How does a protein grip a surface where oily and charged side chains lie side by side? The target, a DUF2726 domain-containing protein from Enterobacteriaceae, offers a mostly helical site that mixes leucines and a tyrosine with acidic and basic residues. A binder must cover the nonpolar groups without stranding charges away from water or a partner.

Target sequence: MDTKLRQLMSDEELEFFSHLTRLCPEGMIPLARIKLTEFVFPLAEYGTDLFYHDFKELNKLTVPFLIYSFKKKKPVCVIYYLKDNKVGFNDSLESWLENCQISLFKIESPKDLYLNEDFLSVLEGE

Starting nanobody: EVQLVESGGGVVQPGGSLRLSCVASRITFNRYFIAWYRQTPGNQRDWLATINRNGGPPYADSVKGRFTVSRDNAKNTVYLQMNSLRPEDTALYYCRDFSRKYWGQGTLVTVSS

Predicted complex (target, then binder):
């Protein structure tokens, strides 16, 4: 089987990611395109029908960006990059992340990262 | 509690320069992010720039190329160097870390022809 390279992120997403890299302090790193079920599981008991039903719903999502903390050994926030305000967030995702103490941010332009006090406070969270 | 105090404001002619200071009191100045804002009467505060440890921040388009932020951790101080000042830069200027729940007094800059 022959293969070829595919660009992982658009040029626009790469520019946004570069801002996240620049902003992250030592001990934190941005990651892109992480399947939600890599770090969020149903609370339901493993092996039950409810667990598999809930897992199937979670497994549909790949988050575009997150900030990982080496000290906390978990993501501290998930970031959606939106070029315009037409796209609403799934309220279920925000609730699922809140259950895991993970903040959710919607960012419309890279400059908004530098003036979003809640986001910057997450990066200072010691 | 950390308290940030702004100073260095004054009256200056168009095209002139001023350097504002933001001094931390009472504890080690160790915050990763410090930001400058300004406010004209009757308007909300406008973000100007955020400074961190890792490099130069982006600036608001209205001040890009004219204003520069810097920090001196030994003196617990952040600076805003303002060059090529214009009448529309007349405002009350604030510095802020994100742990504060309220704004200080600020320092007034008046650019008068």
């Amino acid at each position: 089987m022959d293969t070829k390279l595919r660009q992982l992120m658009s040029d626009e997403e790469l520019e946004f990611f570069s801002h996240l890299t620049r902003l992250c302090p030592e001990g934190m790193i941005p990651l892109a395109r992480i399947k939600l079920t890599e770090f969020v599981f149903p609370l339901a008991e493993y092996g039950t029908d409810l667990f598999y039903h809930d897992f199937k719903e979670l497994n549909k999502l790949t988050v575009p960006f997150l900030i990982y903390s080496f000290k906390k050994k978990k993501p501290v926030c998930v970031i959606y990059y939106l070029k315009d305000n037409k796209v609403g967030f799934n309220d279920s995702l925000e609730s699922w992340l809140e259950n895991c103490q993970i903040s959710l941010f919607k960012i419309e332009s890279p400059k908004d990262l530098y003036l979003n006090e809640d986001f910057l406070s997450v990066l200072e969270g010691e | 509690e950390v308290q940030l105090v702004e100073s260095g404001g004054g009256v200056v002619q168009p095209g002139g320069s001023l350097r504002l200071s933001c001094v931390a009191s009472r504890i080690t100045f160790n915050r990763y992010f410090i930001a400058w804002y300004r406010q004209t009467p009757g308007n909300q505060r406008d973000w100007l720039a955020t400074i961190n440890r890792n490099g130069g921040p982006p600036y608001a388009d209205s001040v890009k190329g004219r204003f520069t932020v810097s920090r001196d951790n030994a003196k617990n101080t952040v600076y805003l160097q303002m060059n090529s000042l214009r009448p529309e830069d007349t405002a009350l200027y604030y510095c802020r870390d994100f742990s504060r729940k309220y704004w200080g007094q600020g320092t007034l800059v008046t650019v008068s022809s």

All structures and binding outcomes here are computational estimates, and none has been measured. Numbering is sequential along each chain rather than by an antibody scheme. Replacements are always in the nanobody, and each candidate is built from and compared with the reference, the best design so far.

What do N52G and P58A, both in CDR2, do together?

Prediction: Affinity is lower. In the reference, N52 grazes target R22 and L23, while P58 rests on target Y114. Smaller side chains may give up some of that fit, but the candidate has no reliable pose to show it.

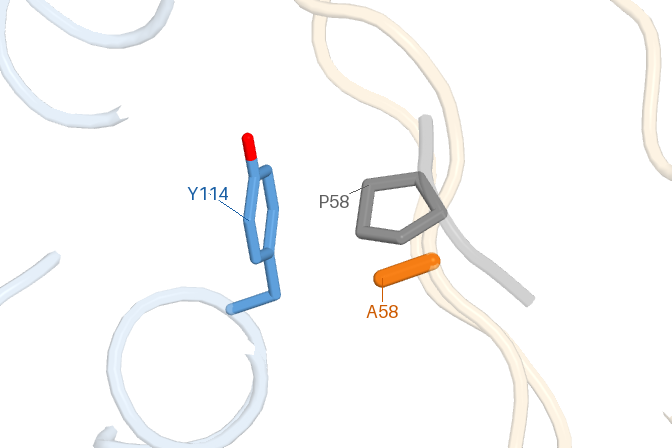
P58A beside target Y114, with the old side chain gray, the new one orange and target residues blue. In every panel, a dashed line is a polar contact in that particular model; only those that persist from model to model count as bonds in the text.

How does T50D with N54S in CDR2 compare?

Prediction: This pair is expected to reduce affinity. T50 hydrogen-bonds to the backbone of target Y114, and N54 brushes target R22 and C24. A carboxylate may be awkward at 50, though the pose is uncertain and either replacement could be responsible.

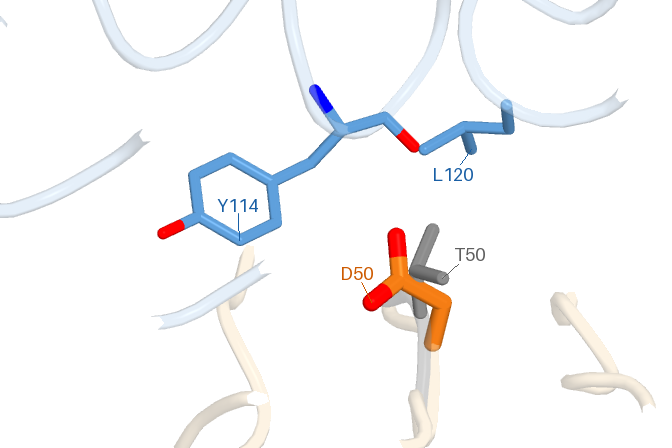
T50D laid onto the reference pose, near target Y114 and L120.

What follows from Y32A in CDR1 with R96N and F98H in CDR3?

Prediction: The candidate binds more weakly, and its placement is unresolved. Y32 lay against target P25 and E124, R96 formed a salt bridge with target E117, and F98 covered target E117 and L120. Lost nonpolar surface and lost charge are both plausible causes.

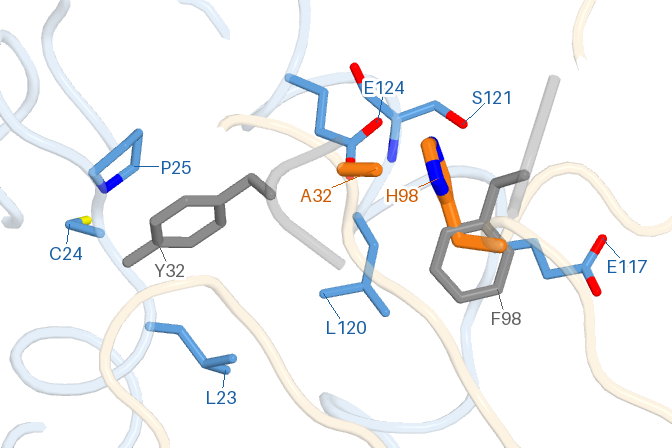
F98H and Y32A laid onto the reference pose, with target P25, E117, L120 and E124.

What happens with R31K in CDR1 and P58M in CDR2?

Prediction: Affinity falls. Lysine keeps the charge of R31, which only skims target E124, while flexible methionine replaces the rigid ring on target Y114. Without a dependable pose, the cause stays open.

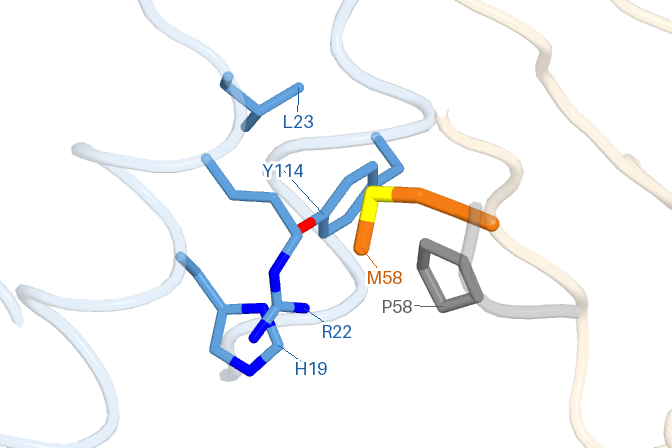
P58M laid onto the reference pose, near target H19, R22, L23 and Y114.

What does Y32S do alone?

Prediction: It destabilizes the complex. No clear pose emerges, but serine is probably too small to cover target P25 and E124 as tyrosine does.

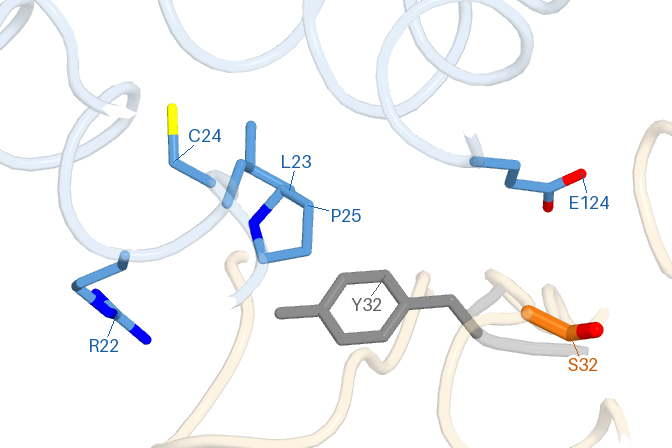
Y32S with target P25, E124 and neighboring residues.

How do R31D in CDR1 and R53M in CDR2 fare?

Prediction: Weaker binding is expected. The arginines make only glancing contact, R31 with target E124 and R53 with target P25. Removing positive charges and adding a negative one near a glutamate could be unfavorable, although the new arrangement is undetermined.

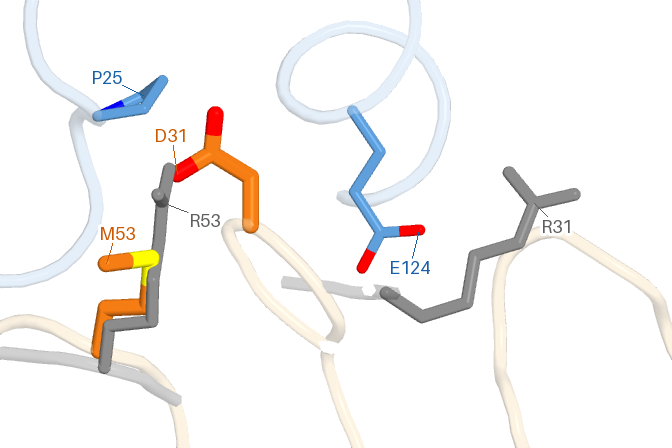
R53M and R31D with target P25 and E124.

What is the effect of F33S in CDR1?

Prediction: Affinity is lower. F33 nestles among target L23, L120, L123 and E124, and its backbone hydrogen-bonds to E124. The candidate cannot be placed with confidence, but serine would presumably leave this leucine patch poorly covered.

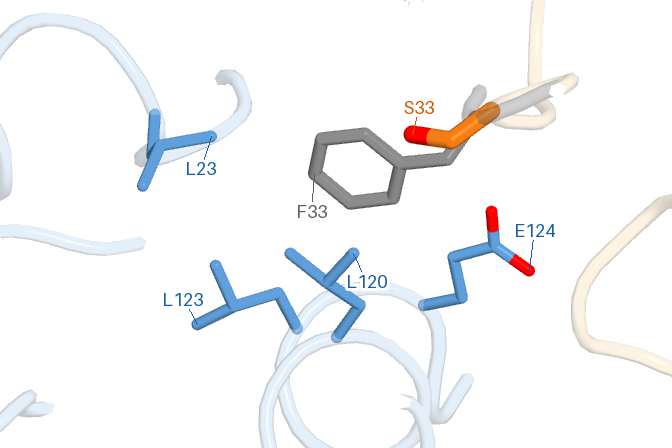
F33S laid onto the reference pose, among target L23, L120, L123 and E124.

What does G56A in CDR2 change?

Prediction: It is expected to enhance affinity, and the candidate becomes the reference. Glycine had no lasting target contact, whereas the alanine backbone hydrogen-bonds to target R22. The methyl group may steady the loop in a shape that allows this bond.

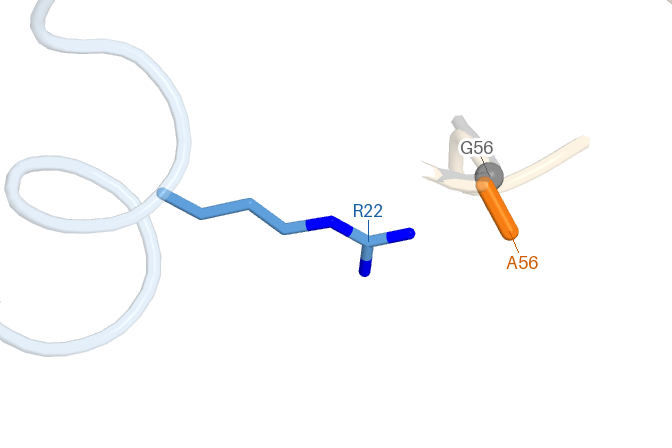
G56A beside target R22.

What comes of combining R31Y, G55I and F98L across the three CDRs?

Prediction: Affinity is much lower, with no trustworthy pose. In this reference, R31 forms a salt bridge with target E124, which tyrosine cannot do. Isoleucine could strain the loop at G55, a residue with no steady target contact, and leucine reshapes the surface facing target E117 and L120. Their separate effects are unknown.

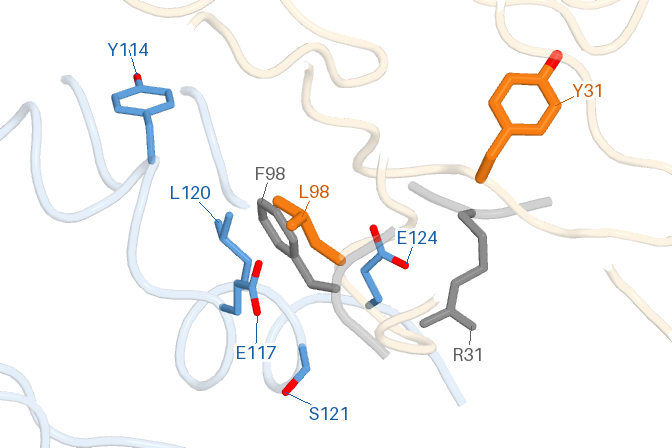
F98L and R31Y with target E117, L120, E124 and nearby residues.

How does the nanobody respond to F33E, T50V and F98D?

Prediction: The complex is strongly destabilized, and its geometry is unclear. Acids replace the rings that covered the target's leucines, and would lie near target E117 and E124, inviting repulsion. Valine also lacks the hydroxyl with which T50 bonded to the backbone of target Y114.

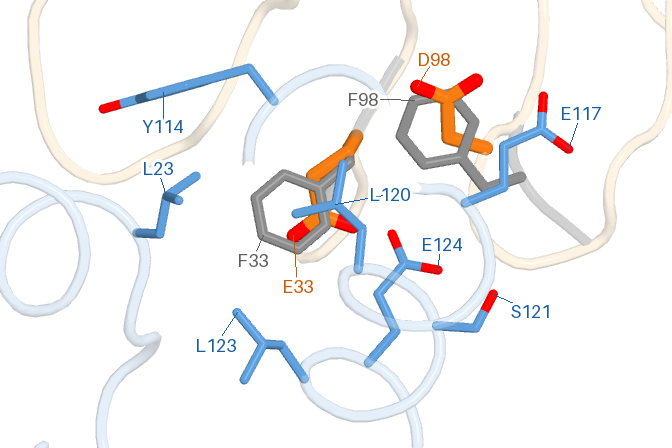
F33E and F98D laid onto the reference pose, with target L23, E117, L120, L123 and E124.

What does P57A in CDR2 do by itself?

Prediction: The candidate binds far more weakly. P57 has no persistent target contact and the alanine variant has no settled pose, so contacts do not explain this. Loop shape in this sequence context may be involved.

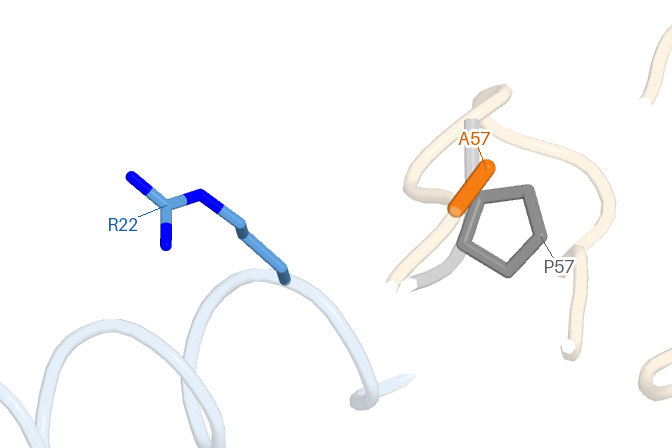
P57A near target R22.

What if P57A is combined with Y32L and P58G?

Prediction: Affinity is higher, and all three replacements enter the reference. L32 keeps tyrosine's packing on target P25 and E124 and its backbone bond to E124, and also reaches target L123. A57, previously a proline out of contact, grazes target Y114, while G58 touches that ring more lightly than proline did.

Elsewhere, nanobody A56 now packs on target R22 and Y37 hydrogen-bonds to target E117. Against this, nanobody Y59 loses a backbone bond to target K111, and D97 approaches the like-charged target E124. No single replacement can take the credit, but the effect of P57A appears to depend on its companions.

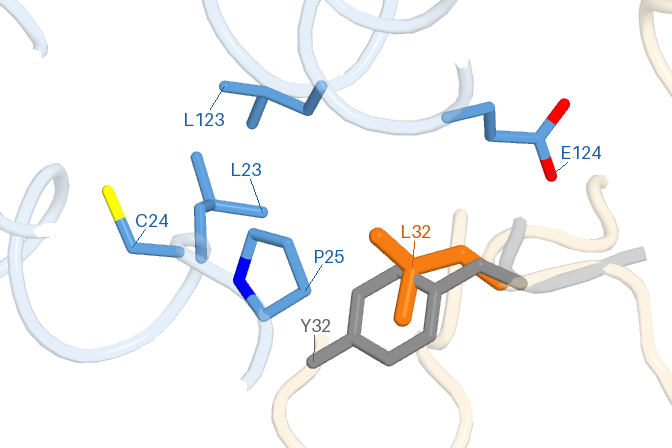
Y32L with target P25, L123, E124 and neighboring residues.

How does N52A in CDR2 with F98I in CDR3 compare?

Prediction: The candidate binds more tightly and is carried forward as the reference. A52 gives up asparagine's hydrogen bond to the backbone of target R22, but nanobody N54 takes over that role. I98 covers target E117 and L120 as phenylalanine did, so a ring seems unnecessary here. Nanobody K101 gains a salt bridge with target D118, while L32 loses touch with target L123. The benefit belongs to the pair.

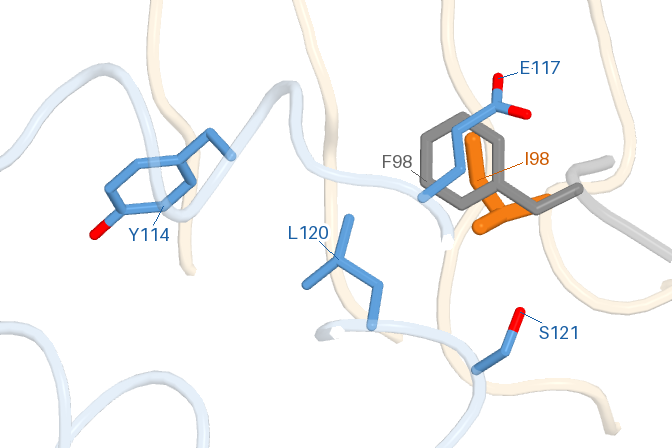
F98I with target Y114, E117, L120 and S121.

What results from L32W, F33W and A56W?

Prediction: Affinity drops sharply, and no convincing pose is found. L32 already fits against target P25 and E124, F33 against the leucine patch, and A56 against target R22. Tryptophan may be too bulky at one or more of these positions.

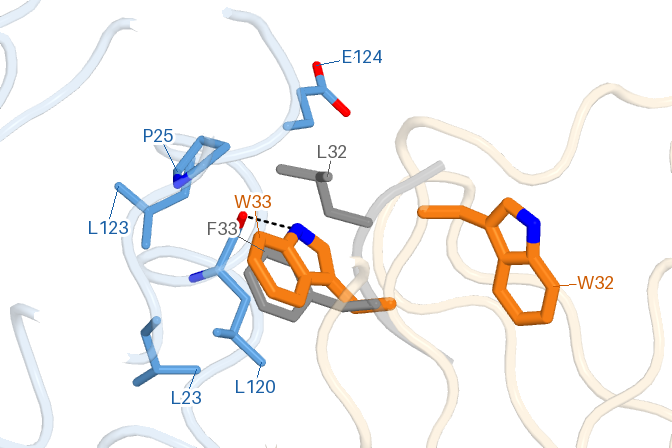
F33W and L32W with target L23, P25, L120, L123 and E124.

What do R31I and G58P do together?

Prediction: They are expected to reduce affinity greatly. I31 loses arginine's faint contact with target E124. P58 packs on target Y114 more fully than glycine, but framework W47 loses that ring and Y37 loses its bond to target E117. Nanobody S99 gains packing on target S121 and R100 a salt bridge with target E124, apparently without compensating.

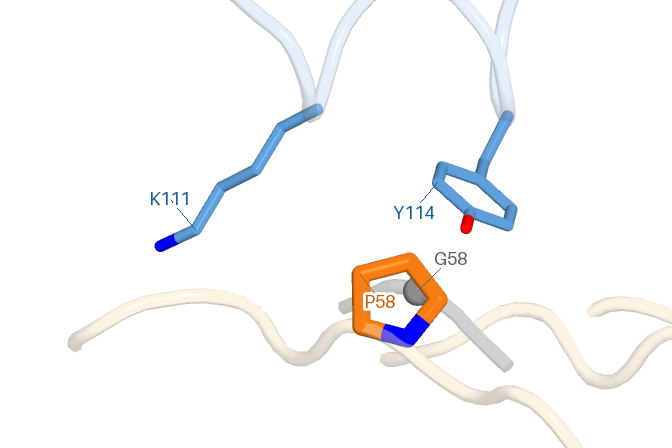
G58P beside target K111 and Y114.

What is the effect of G58S alone?

Prediction: Binding is weaker. Serine packs on target Y114, which glycine only brushed, and nanobody W47 again loses contact with that ring. In this version of the loop, a side chain at 58 may displace a more useful partner.

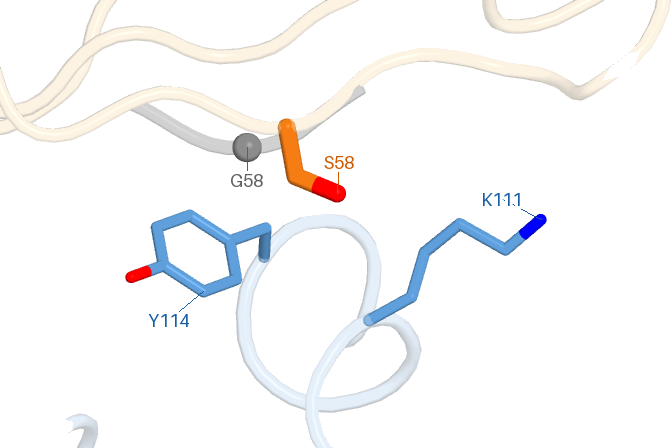
G58S beside target K111 and Y114.

How does R96K in CDR3 fare?

Prediction: Affinity is essentially unchanged, and the reference keeps arginine. Lysine preserves the salt bridge with target E117 without arginine's packing, suggesting that charge is the main contribution.

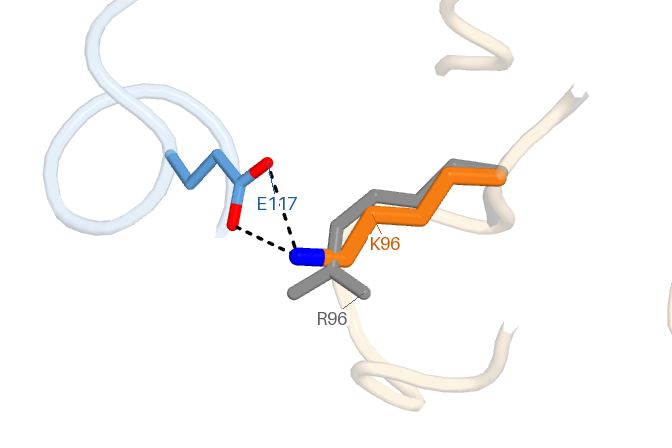
R96K beside target E117.

The best design overall carries Y32L, N52A, G56A, P57A, P58G and F98I. It is predicted to bind far more tightly than the starting nanobody, though its modelled interface is only moderately confident.

Final nanobody: EVQLVESGGGVVQPGGSLRLSCVASRITFNRLFIAWYRQTPGNQRDWLATIARNGAAGYADSVKGRFTVSRDNAKNTVYLQMNSLRPEDTALYYCRDISRKYWGQGTLVTVSS

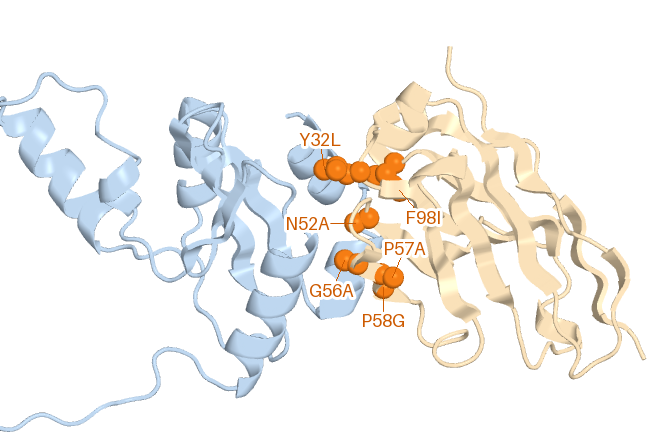
The final complex, with the target pale blue, the nanobody pale orange and side chains that differ from the start as orange spheres.

What does this target want from a binder? The predictions favor well-fitted nonpolar side chains: F33 on target L23, L120 and L123, leucine at 32 on target P25, and isoleucine at 98 on target L120. They favor W47 on target Y114 and L115, with glycine at 58 apparently leaving it room, and alanine at 56 against target R22.

Polar partners complete the modelled interface. Nanobody T50 and N54 bond to the target backbone, Y37 to target E117 and S99 to target E124. Arginine or lysine at 96 pairs with target E117, K101 with target E117 and D118, and D61 with target K111.

The predictions argue against serine at 32 or 33 and, from combined replacements only, against acids at 33 and 98 or tryptophans at 32, 33 and 56. They also favor treating positions 56 to 58 as a unit, since a replacement there can fare differently as the surrounding sequence changes.